Side-chain changes in a minibinder against a Helotiales protein

The starting design is an 84-residue minibinder that lays two helices against its target, a nucleoside 2-deoxyribosyltransferase domain-containing protein from Helotiales. All structures and binding outcomes here are computed, not measured.

Target: MPALIIKAPTPLPPSLSSPTIFLSGTISPPPAPTWQSTLSTSLSHLAVTILNPLRPDWDASWRENRSDARFVTQVNWELDGLERADVVVVYFGAEAKAPVTLLELGLVVGRGKRVVVCCEDGFWKRGNVELLCEKMGVAYVGSLEELRRVVVGMLRELGVSVDG

Starting design: MFSFSSSSSDSEYIKEYIKVILEHFMKKNKDLSKEDKKEAKKILDQLDDDDDDDEDDIVIFFYAFVFFARNVNKREKRRRRRRS

Here is the predicted structure of the unmutated complex.
């Protein structure tokens, strides 16, 4: 069965029947494919649900506060997805400062979620993230290939058939 | 036409998001102790009073939140085990 990919702002269904992965992290700079799309494609043959908060229609001119319903909808979508996910991927790209991604990492680690962190060489706070992950027992990898392997291992532990 | 714009910087956006995240965590943990609520209030008050937008301050808030949330979660797990 192929993976189900749900992208913001598509409402999440009332229940998720498959193990669910949330893709938290930074945006890959153009022209490269996004790490979200690369990872999703590599998992597309598995019976999982992938929650992808990256949306192509986001408008930088929108107000990013409580007075803008579009912002509120997006934040609530992300918080709902993070709470409902079985596995949370947190990805730090080298060229982003990623304060929102850092906050989401704190939330999901603090909630005791199953988390894997991928942090590219050159991320400005790489050392801080690595030491936190070590202290908290959070899986920490440096490449998308390693990230995929850890995610697949977690899915196997959740009962997903990863061999076919 | 949007001739009106927020005067907030990237710092104001991040502070607002920190507030949203902390409030969400507090809602999901209904059995917070008085000390947990007091600590959460300190984090919020420090955020509102900080006029310097130092990147190290963002990391300091990140660590404070992670350890706060972990400690709350550990106490909640112990309480659930004792009640079962």
């Amino acid at each position: 069965m192929p993976a189900l990919i749900i992208k913001a702002p598509t409402p999440l269904p009332p229940s998720l029947s498959s193990p669910t992965i949330f893709l938290s992290g930074t945006i890959s700079p153009p022209p490269a494919p996004t790490w979200q799309s690369t990872l999703s494609t590599s998992l597309s043959h598995l019976a999982v649900t992938i929650l992808n908060p990256l949306r192509p229609d986001w408008d930088a001119s929108w107000r990013e506060n409580r007075s803008d319903a579009r912002f509120v909808t997006q934040v609530n979508w992300e918080l709902d997805g993070l709470e409902r996910a079985d596995v949370v991927v947190v990805y730090f790209g080298a060229e982003a400062k990623a304060p929102v991604t850092l906050l989401e990492l704190g939330l999901v680690v603090g909630r005791g979620k199953r988390v894997v962190v991928c942090c590219e060489d050159g991320f400005w706070k790489r050392g801080n993230v690595e030491l936190l992950c070590e202290k908290m027992g959070v899986a920490y990898v440096g490449s998308l290939e390693e990230l995929r392997r850890v995610v697949v291992g977690m899915l196997r532990e959740l009962g997903v058939s990863v061999d076919g | 036409m949007f001739s009106f714009s927020s005067s907030s910087s990237d710092s104001e956006y991040i502070k607002e998001y920190i507030k949203v995240i902390l409030e969400h965590f507090m809602k999901k943990n209904k059995d917070l102790s008085k000390e947990d609520k007091k600590e959460a209030k300190k984090i919020l008050d420090q955020l509102d009073d900080d006029d310097d937008d130092d990147e190290d301050d963002i990391v300091i808030f990140f660590y404070a939140f992670v350890f706060f949330a972990r400690n709350v979660n550990k106490r909640e797990k112990r309480r659930r085990r004792r009640r079962s």

On the binder's first helix, Tyr17 hydrogen-bonds to target Glu78 and Glu104. On its third helix, Phe62 rests against target Leu102, Leu105, Gly106 and Leu132. Each mutant is made from and compared with the current lead, initially this design.

1. Binder Glu16, on the first helix, forms a salt bridge with target Arg66, while Val66, on the third, touches target Gly106 and Leu132. What does E16Q/V66Y do? Computed binding goes down, and no reliable pose emerges. Glutamine gives up the charge and tyrosine may crowd a snug site, so either could be responsible.

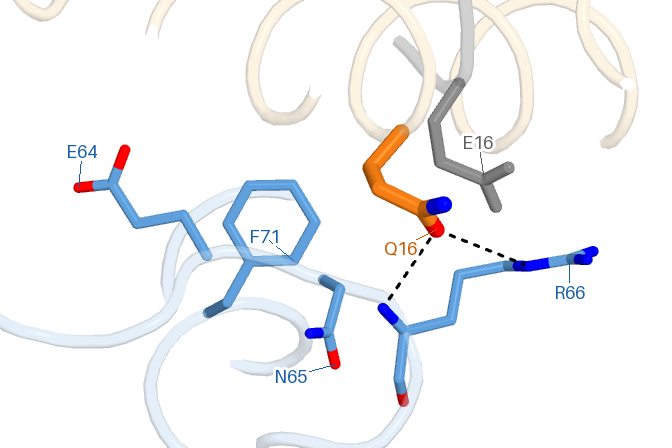
E16Q, with the old side chain gray, the new one orange, and target Glu64, Asn65, Arg66 and Phe71 blue. Each close-up shows one of several predicted models, with close polar atoms joined by dashes; a bond that most other predictions lack is treated as absent in the text.

2. Binder Glu23 also pairs with target Arg66. How does E23Y/V66N fare, changing it along with the valine beside target Leu132? It ranks lower. Its placement is uncertain, but a lost salt bridge and a polar amide on a nonpolar patch are both plausible costs.

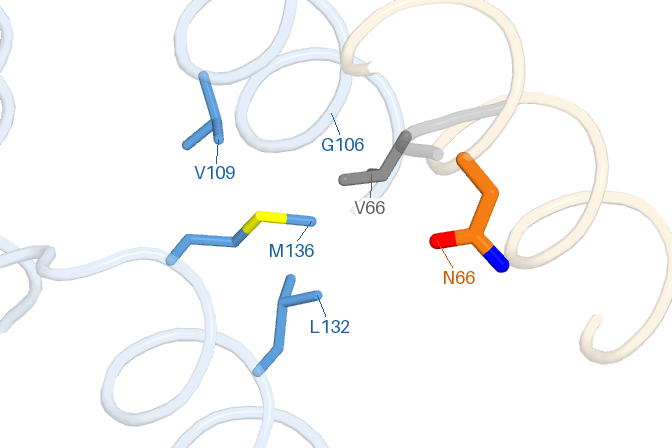
V66N laid onto the earlier pose, near target Gly106, Val109, Leu132 and Met136.

3. On the binder's third helix, Ile58 grazes target Pro99, and Phe65 lies against target Gly106 and Leu107. What follows from I58V/F65I? The predicted gain is large, and this becomes the current lead. Val58 nestles against target Pro99, Leu103 and Trp124, and Ile65 meets target Leu103 and Leu107. Contacts shift along the first helix too, suggesting that smaller hydrophobic side chains let the whole binder settle better. Neither mutation can be credited alone.

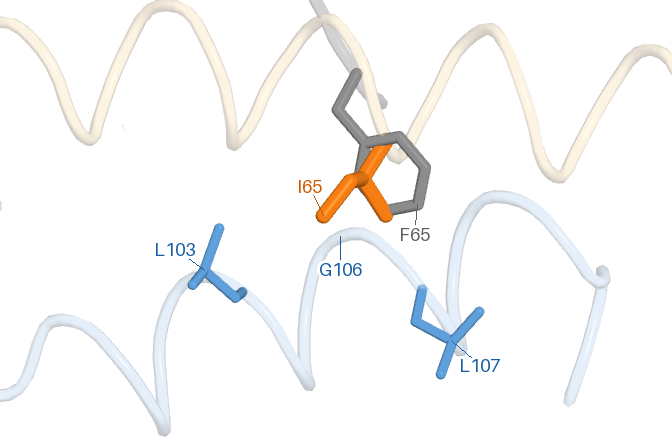
F65I beside target Leu103, Gly106 and Leu107.

4. Binder Ile14, in the first helix, touches target Pro99, and Asn73, in the third, touches target Arg111. Where does I14T/N73R rank? It ranks higher, and both mutations are carried forward. Thr14 keeps the proline contact, while Arg73 lies against target Arg111 and Gly112 and hydrogen-bonds to the Arg111 backbone. Arginine's reach may explain the gain, though threonine could contribute.

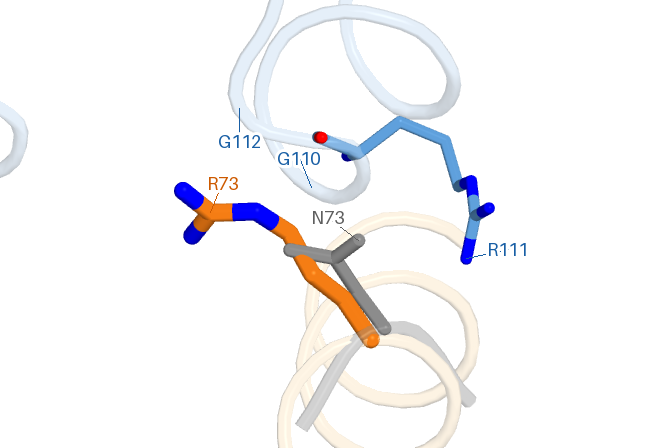
N73R beside target Gly110, Arg111 and Gly112.

5. In the binder's third helix, Glu55 forms a salt bridge with target Lys97, and Val58 contacts target Pro99 and Trp124. What comes of E55D/V58L? Predicted affinity decreases sharply, with no dependable pose. Both mutations preserve chemical character, so geometry is the likely issue: aspartate may fall short, or leucine may fit poorly where valine sits.

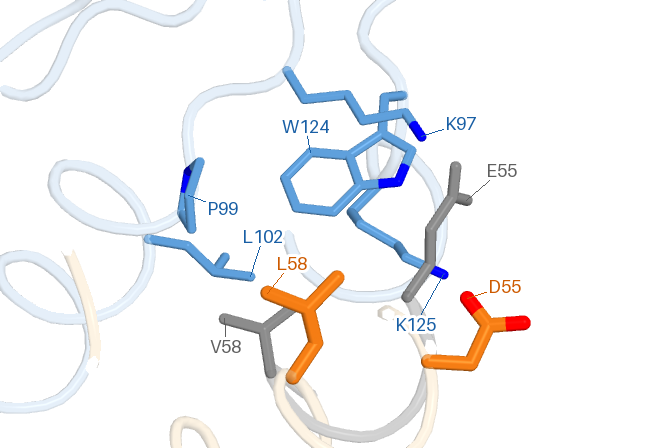
E55D/V58L laid onto the earlier pose, near target Lys97, Pro99 and Trp124.

6. Ser3, in the binder's opening loop, touches target Trp58. What if S3G/E55K changes it together with the partner of target Lys97? A large predicted loss follows. Gly3 has no lasting contact, and Lys55 only brushes target Trp124. Reversing the charge removes the salt bridge and probably adds repulsion, while glycine may loosen the loop.

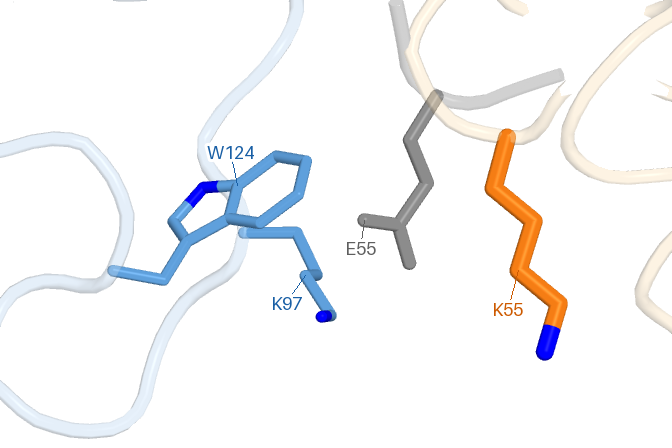
E55K with target Lys97 and Trp124.

7. Binder Met1 has no stable partner, and Ser3 still sits on target Trp58. How does M1Q/S3Q compare? Computed binding is essentially unchanged, so the current lead stays. Gln1 reaches target Leu54 and Gln3 meets target Ile27, but contacts from a presumably mobile end seem to add little.

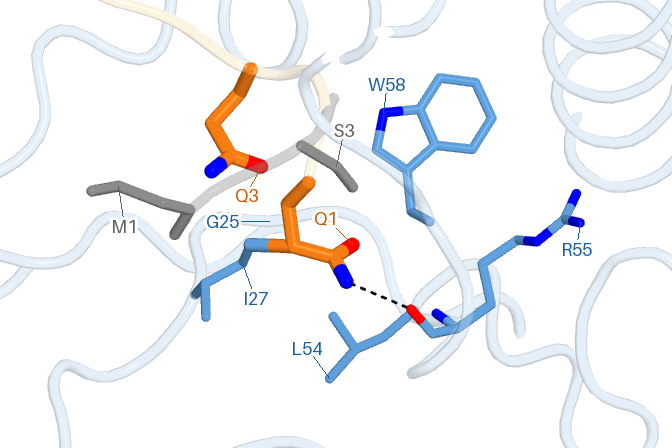
M1Q/S3Q near target Ile27, Leu54 and Trp58, with the old binder laid onto the new pose.

8. In the binder's first helix, Ser7 hydrogen-bonds to target Glu64, and Tyr13 lies among target Glu64, Phe71 and Val100. What is the effect of S7K/Y13Q? Predicted affinity decreases. Lys7 finds no regular partner, and Gln13 only skims Glu64. New polar contacts farther along the helix apparently cannot make up for the missing ring and serine hydrogen bond.

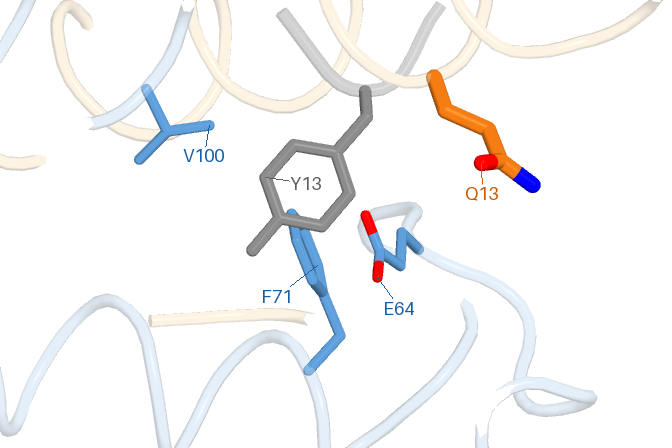
Y13Q with target Glu64, Phe71 and Val100.

9. The binder's loop residue Phe4 touches target Glu78, and third-helix Ala69 contacts target Gly110 and Arg111. How does F4Y/A69K rank? It ranks far lower and cannot be placed reliably. Lysine may be repelled by Arg111, although the added tyrosine hydroxyl could also be at fault.

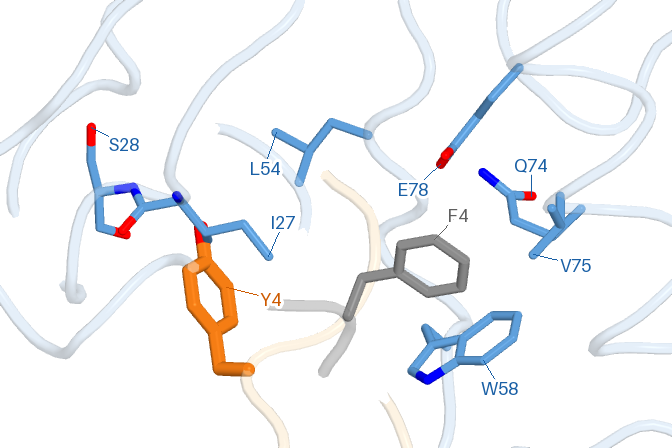
F4Y laid onto the earlier pose, near target Ile27, Trp58 and Glu78.

10. On the binder's first helix, Asp10 makes no consistent contact, and His24 leans on target Leu79. What happens with D10A/H24W? Computed binding goes up, making this the current lead. Trp24 spans target Leu79 and Glu83 and hydrogen-bonds to target Asp80. A broad ring with an NH donor plausibly suits this partly nonpolar, partly acidic patch. Ala10 has no steady partner either, but could help by favoring the helix.

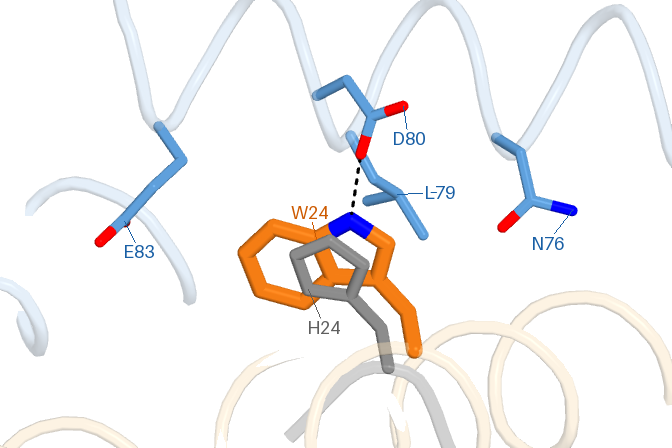
H24W beside target Asn76, Leu79, Asp80 and Glu83.

11. Binder Phe25, on the first helix, rests against target Leu107 and Arg111, while Met1 remains unengaged. What does M1Q/F25Y bring? It brings a large predicted loss and no trustworthy pose. Since M1Q is tolerated in mutant 7, suspicion falls on the tyrosine hydroxyl, which may lack room or a partner.

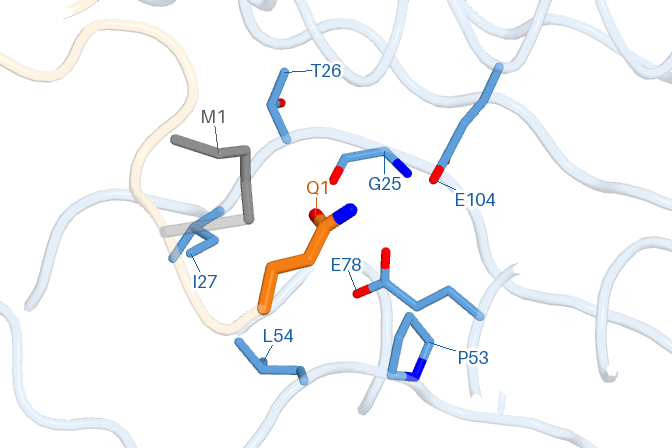
M1Q near target Ile27, Pro53 and Leu54.

12. Binder Ser3 now just grazes target Ala60. How does S3Q/F25Y fare, changing it along with the ring beside target Leu107? Computed binding goes down steeply, and the pose is again unresolved. S3Q is also tolerated in mutant 7, which strengthens the case against Tyr25 without isolating it.

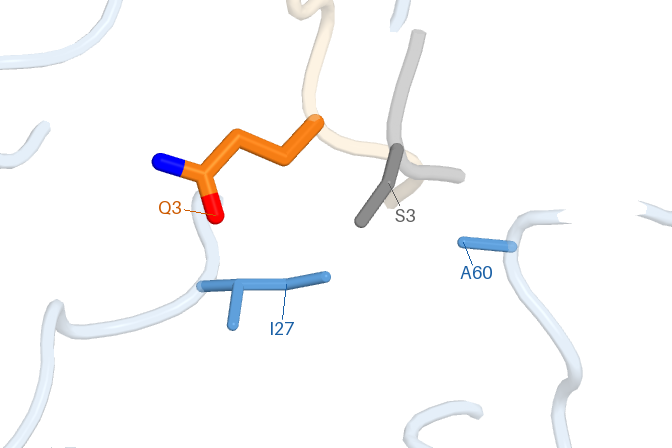
S3Q with target Ile27 and Ala60.

13. What about S3Q/A69F, which replaces that serine and the alanine against target Gly110 and Arg111? It ranks about level, and neither mutation is kept. Phe69 adds target Leu107, while Gln3 touches target Ile27, Leu54 and Trp58 and hydrogen-bonds to nearby backbone. Losses elsewhere, including binder Tyr17's hydrogen bond to target Glu78, may offset these additions. Position 69 appears able to accept bulk.

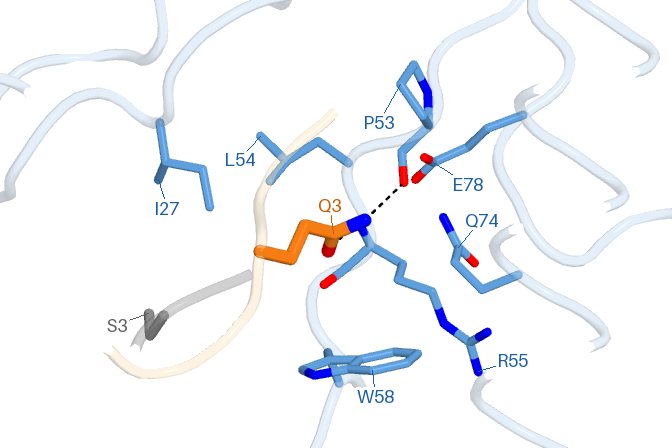
S3Q near target Ile27, Pro53, Leu54, Arg55 and Trp58, with the old binder laid onto the new pose.

14. Binder Tyr13 still contacts target Glu64, Phe71 and Val100, and Glu55 now rests on target Trp124. What results from Y13K/E55D? Predicted affinity decreases greatly, leaving no credible pose. Lysine is probably a poor substitute for the aromatic ring, echoing mutant 8, but E55D also features in the loss of mutant 5.

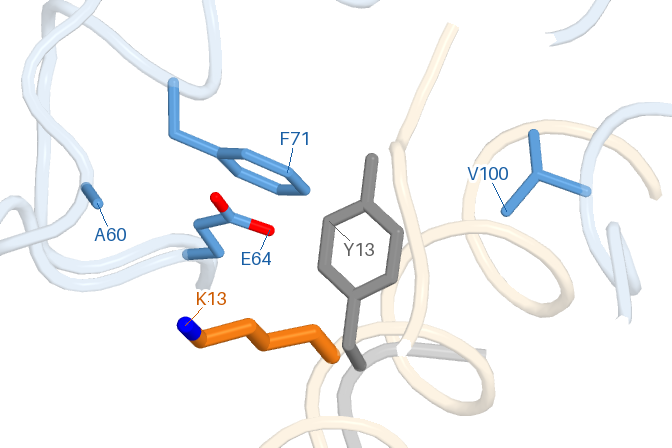
Y13K with target Ala60, Glu64, Phe71 and Val100.

15. The binder's first-helix Lys19 sits against target Arg66, also positive, and third-helix Phe61 lightly touches target Leu103. Where does K19E/F61D land? It ranks far lower. Glu19 forms a salt bridge with Arg66, but Asp61 stays marginal, and binder Tyr63 and Arg70 lose contacts with target Asn128 and Met136, respectively. Putting a charge near the hydrophobic interface likely costs more than the new pair returns.

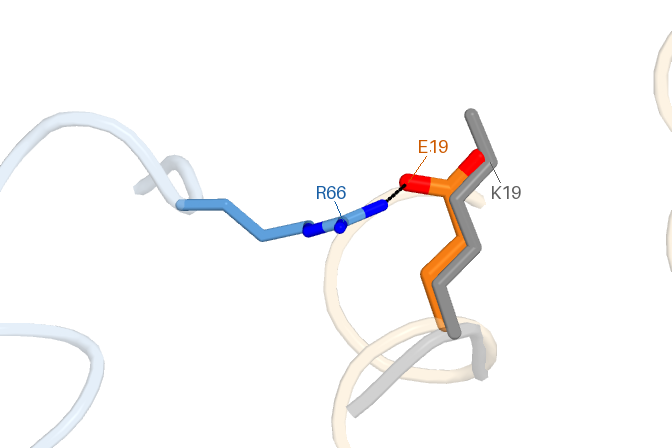
K19E beside target Arg66.

16. Phe2, in the binder's loop, lies on target Trp58. What if F2L/F61L replaces both it and the ring near target Leu103? The predicted loss is large, with no settled pose. Leucine is also hydrophobic, so ring size or shape may matter at either site. Phe61 might support the binder's own fold, as its slight target contact explains little.

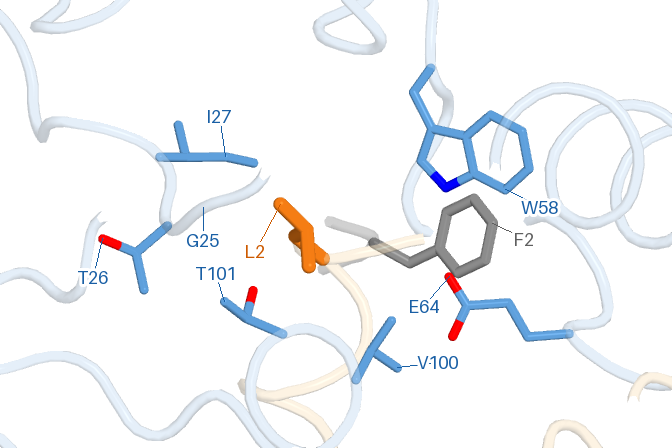
F2L laid onto the earlier pose, near target Ile27, Trp58 and Val100.

The best design overall is mutant 10, which carries D10A/I14T/H24W/I58V/F65I/N73R. It ranks far higher than the start and has a confidently predicted interface.

Final design: MFSFSSSSSASEYTKEYIKVILEWFMKKNKDLSKEDKKEAKKILDQLDDDDDDDEDDVVIFFYAIVFFARNVRKREKRRRRRRS

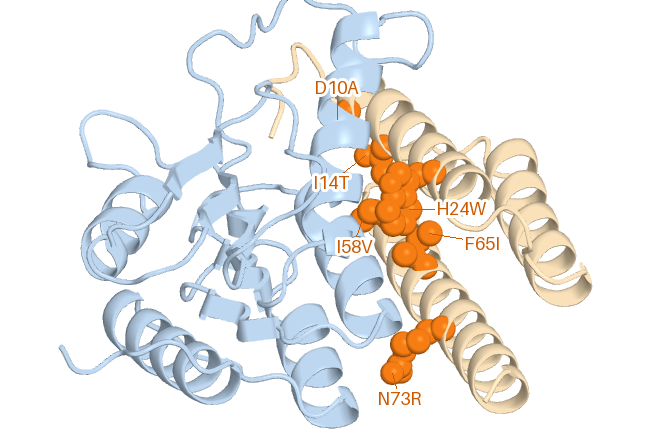
The final complex, with the target pale blue, the binder pale orange, and side chains that differ from the start as orange spheres.

The predictions favor a binder that covers the target's nonpolar surface from Pro99 to Leu107. On the binder's first helix, that means aromatic Tyr13 and Phe25, with Tyr17 and Trp24 offering both rings and hydrogen bonds to target acids. On the third, it means Phe62 surrounded by compact, branched Val58, Ile65 and Val66. Around this core, binder Glu16 and Glu23 meet target Arg66, and binder Arg73 reaches the target backbone near Gly110.

Because the mutations come in pairs, the cautions are inferences. The predictions disfavor a hydroxyl on binder Phe25, loss of the rings at 13, 61 and perhaps 2, a shorter or positive side chain at 55, leucine at 58, tyrosine or asparagine at 66, and lysine at 69. Extra contacts from glutamines in the opening loop bring no predicted gain.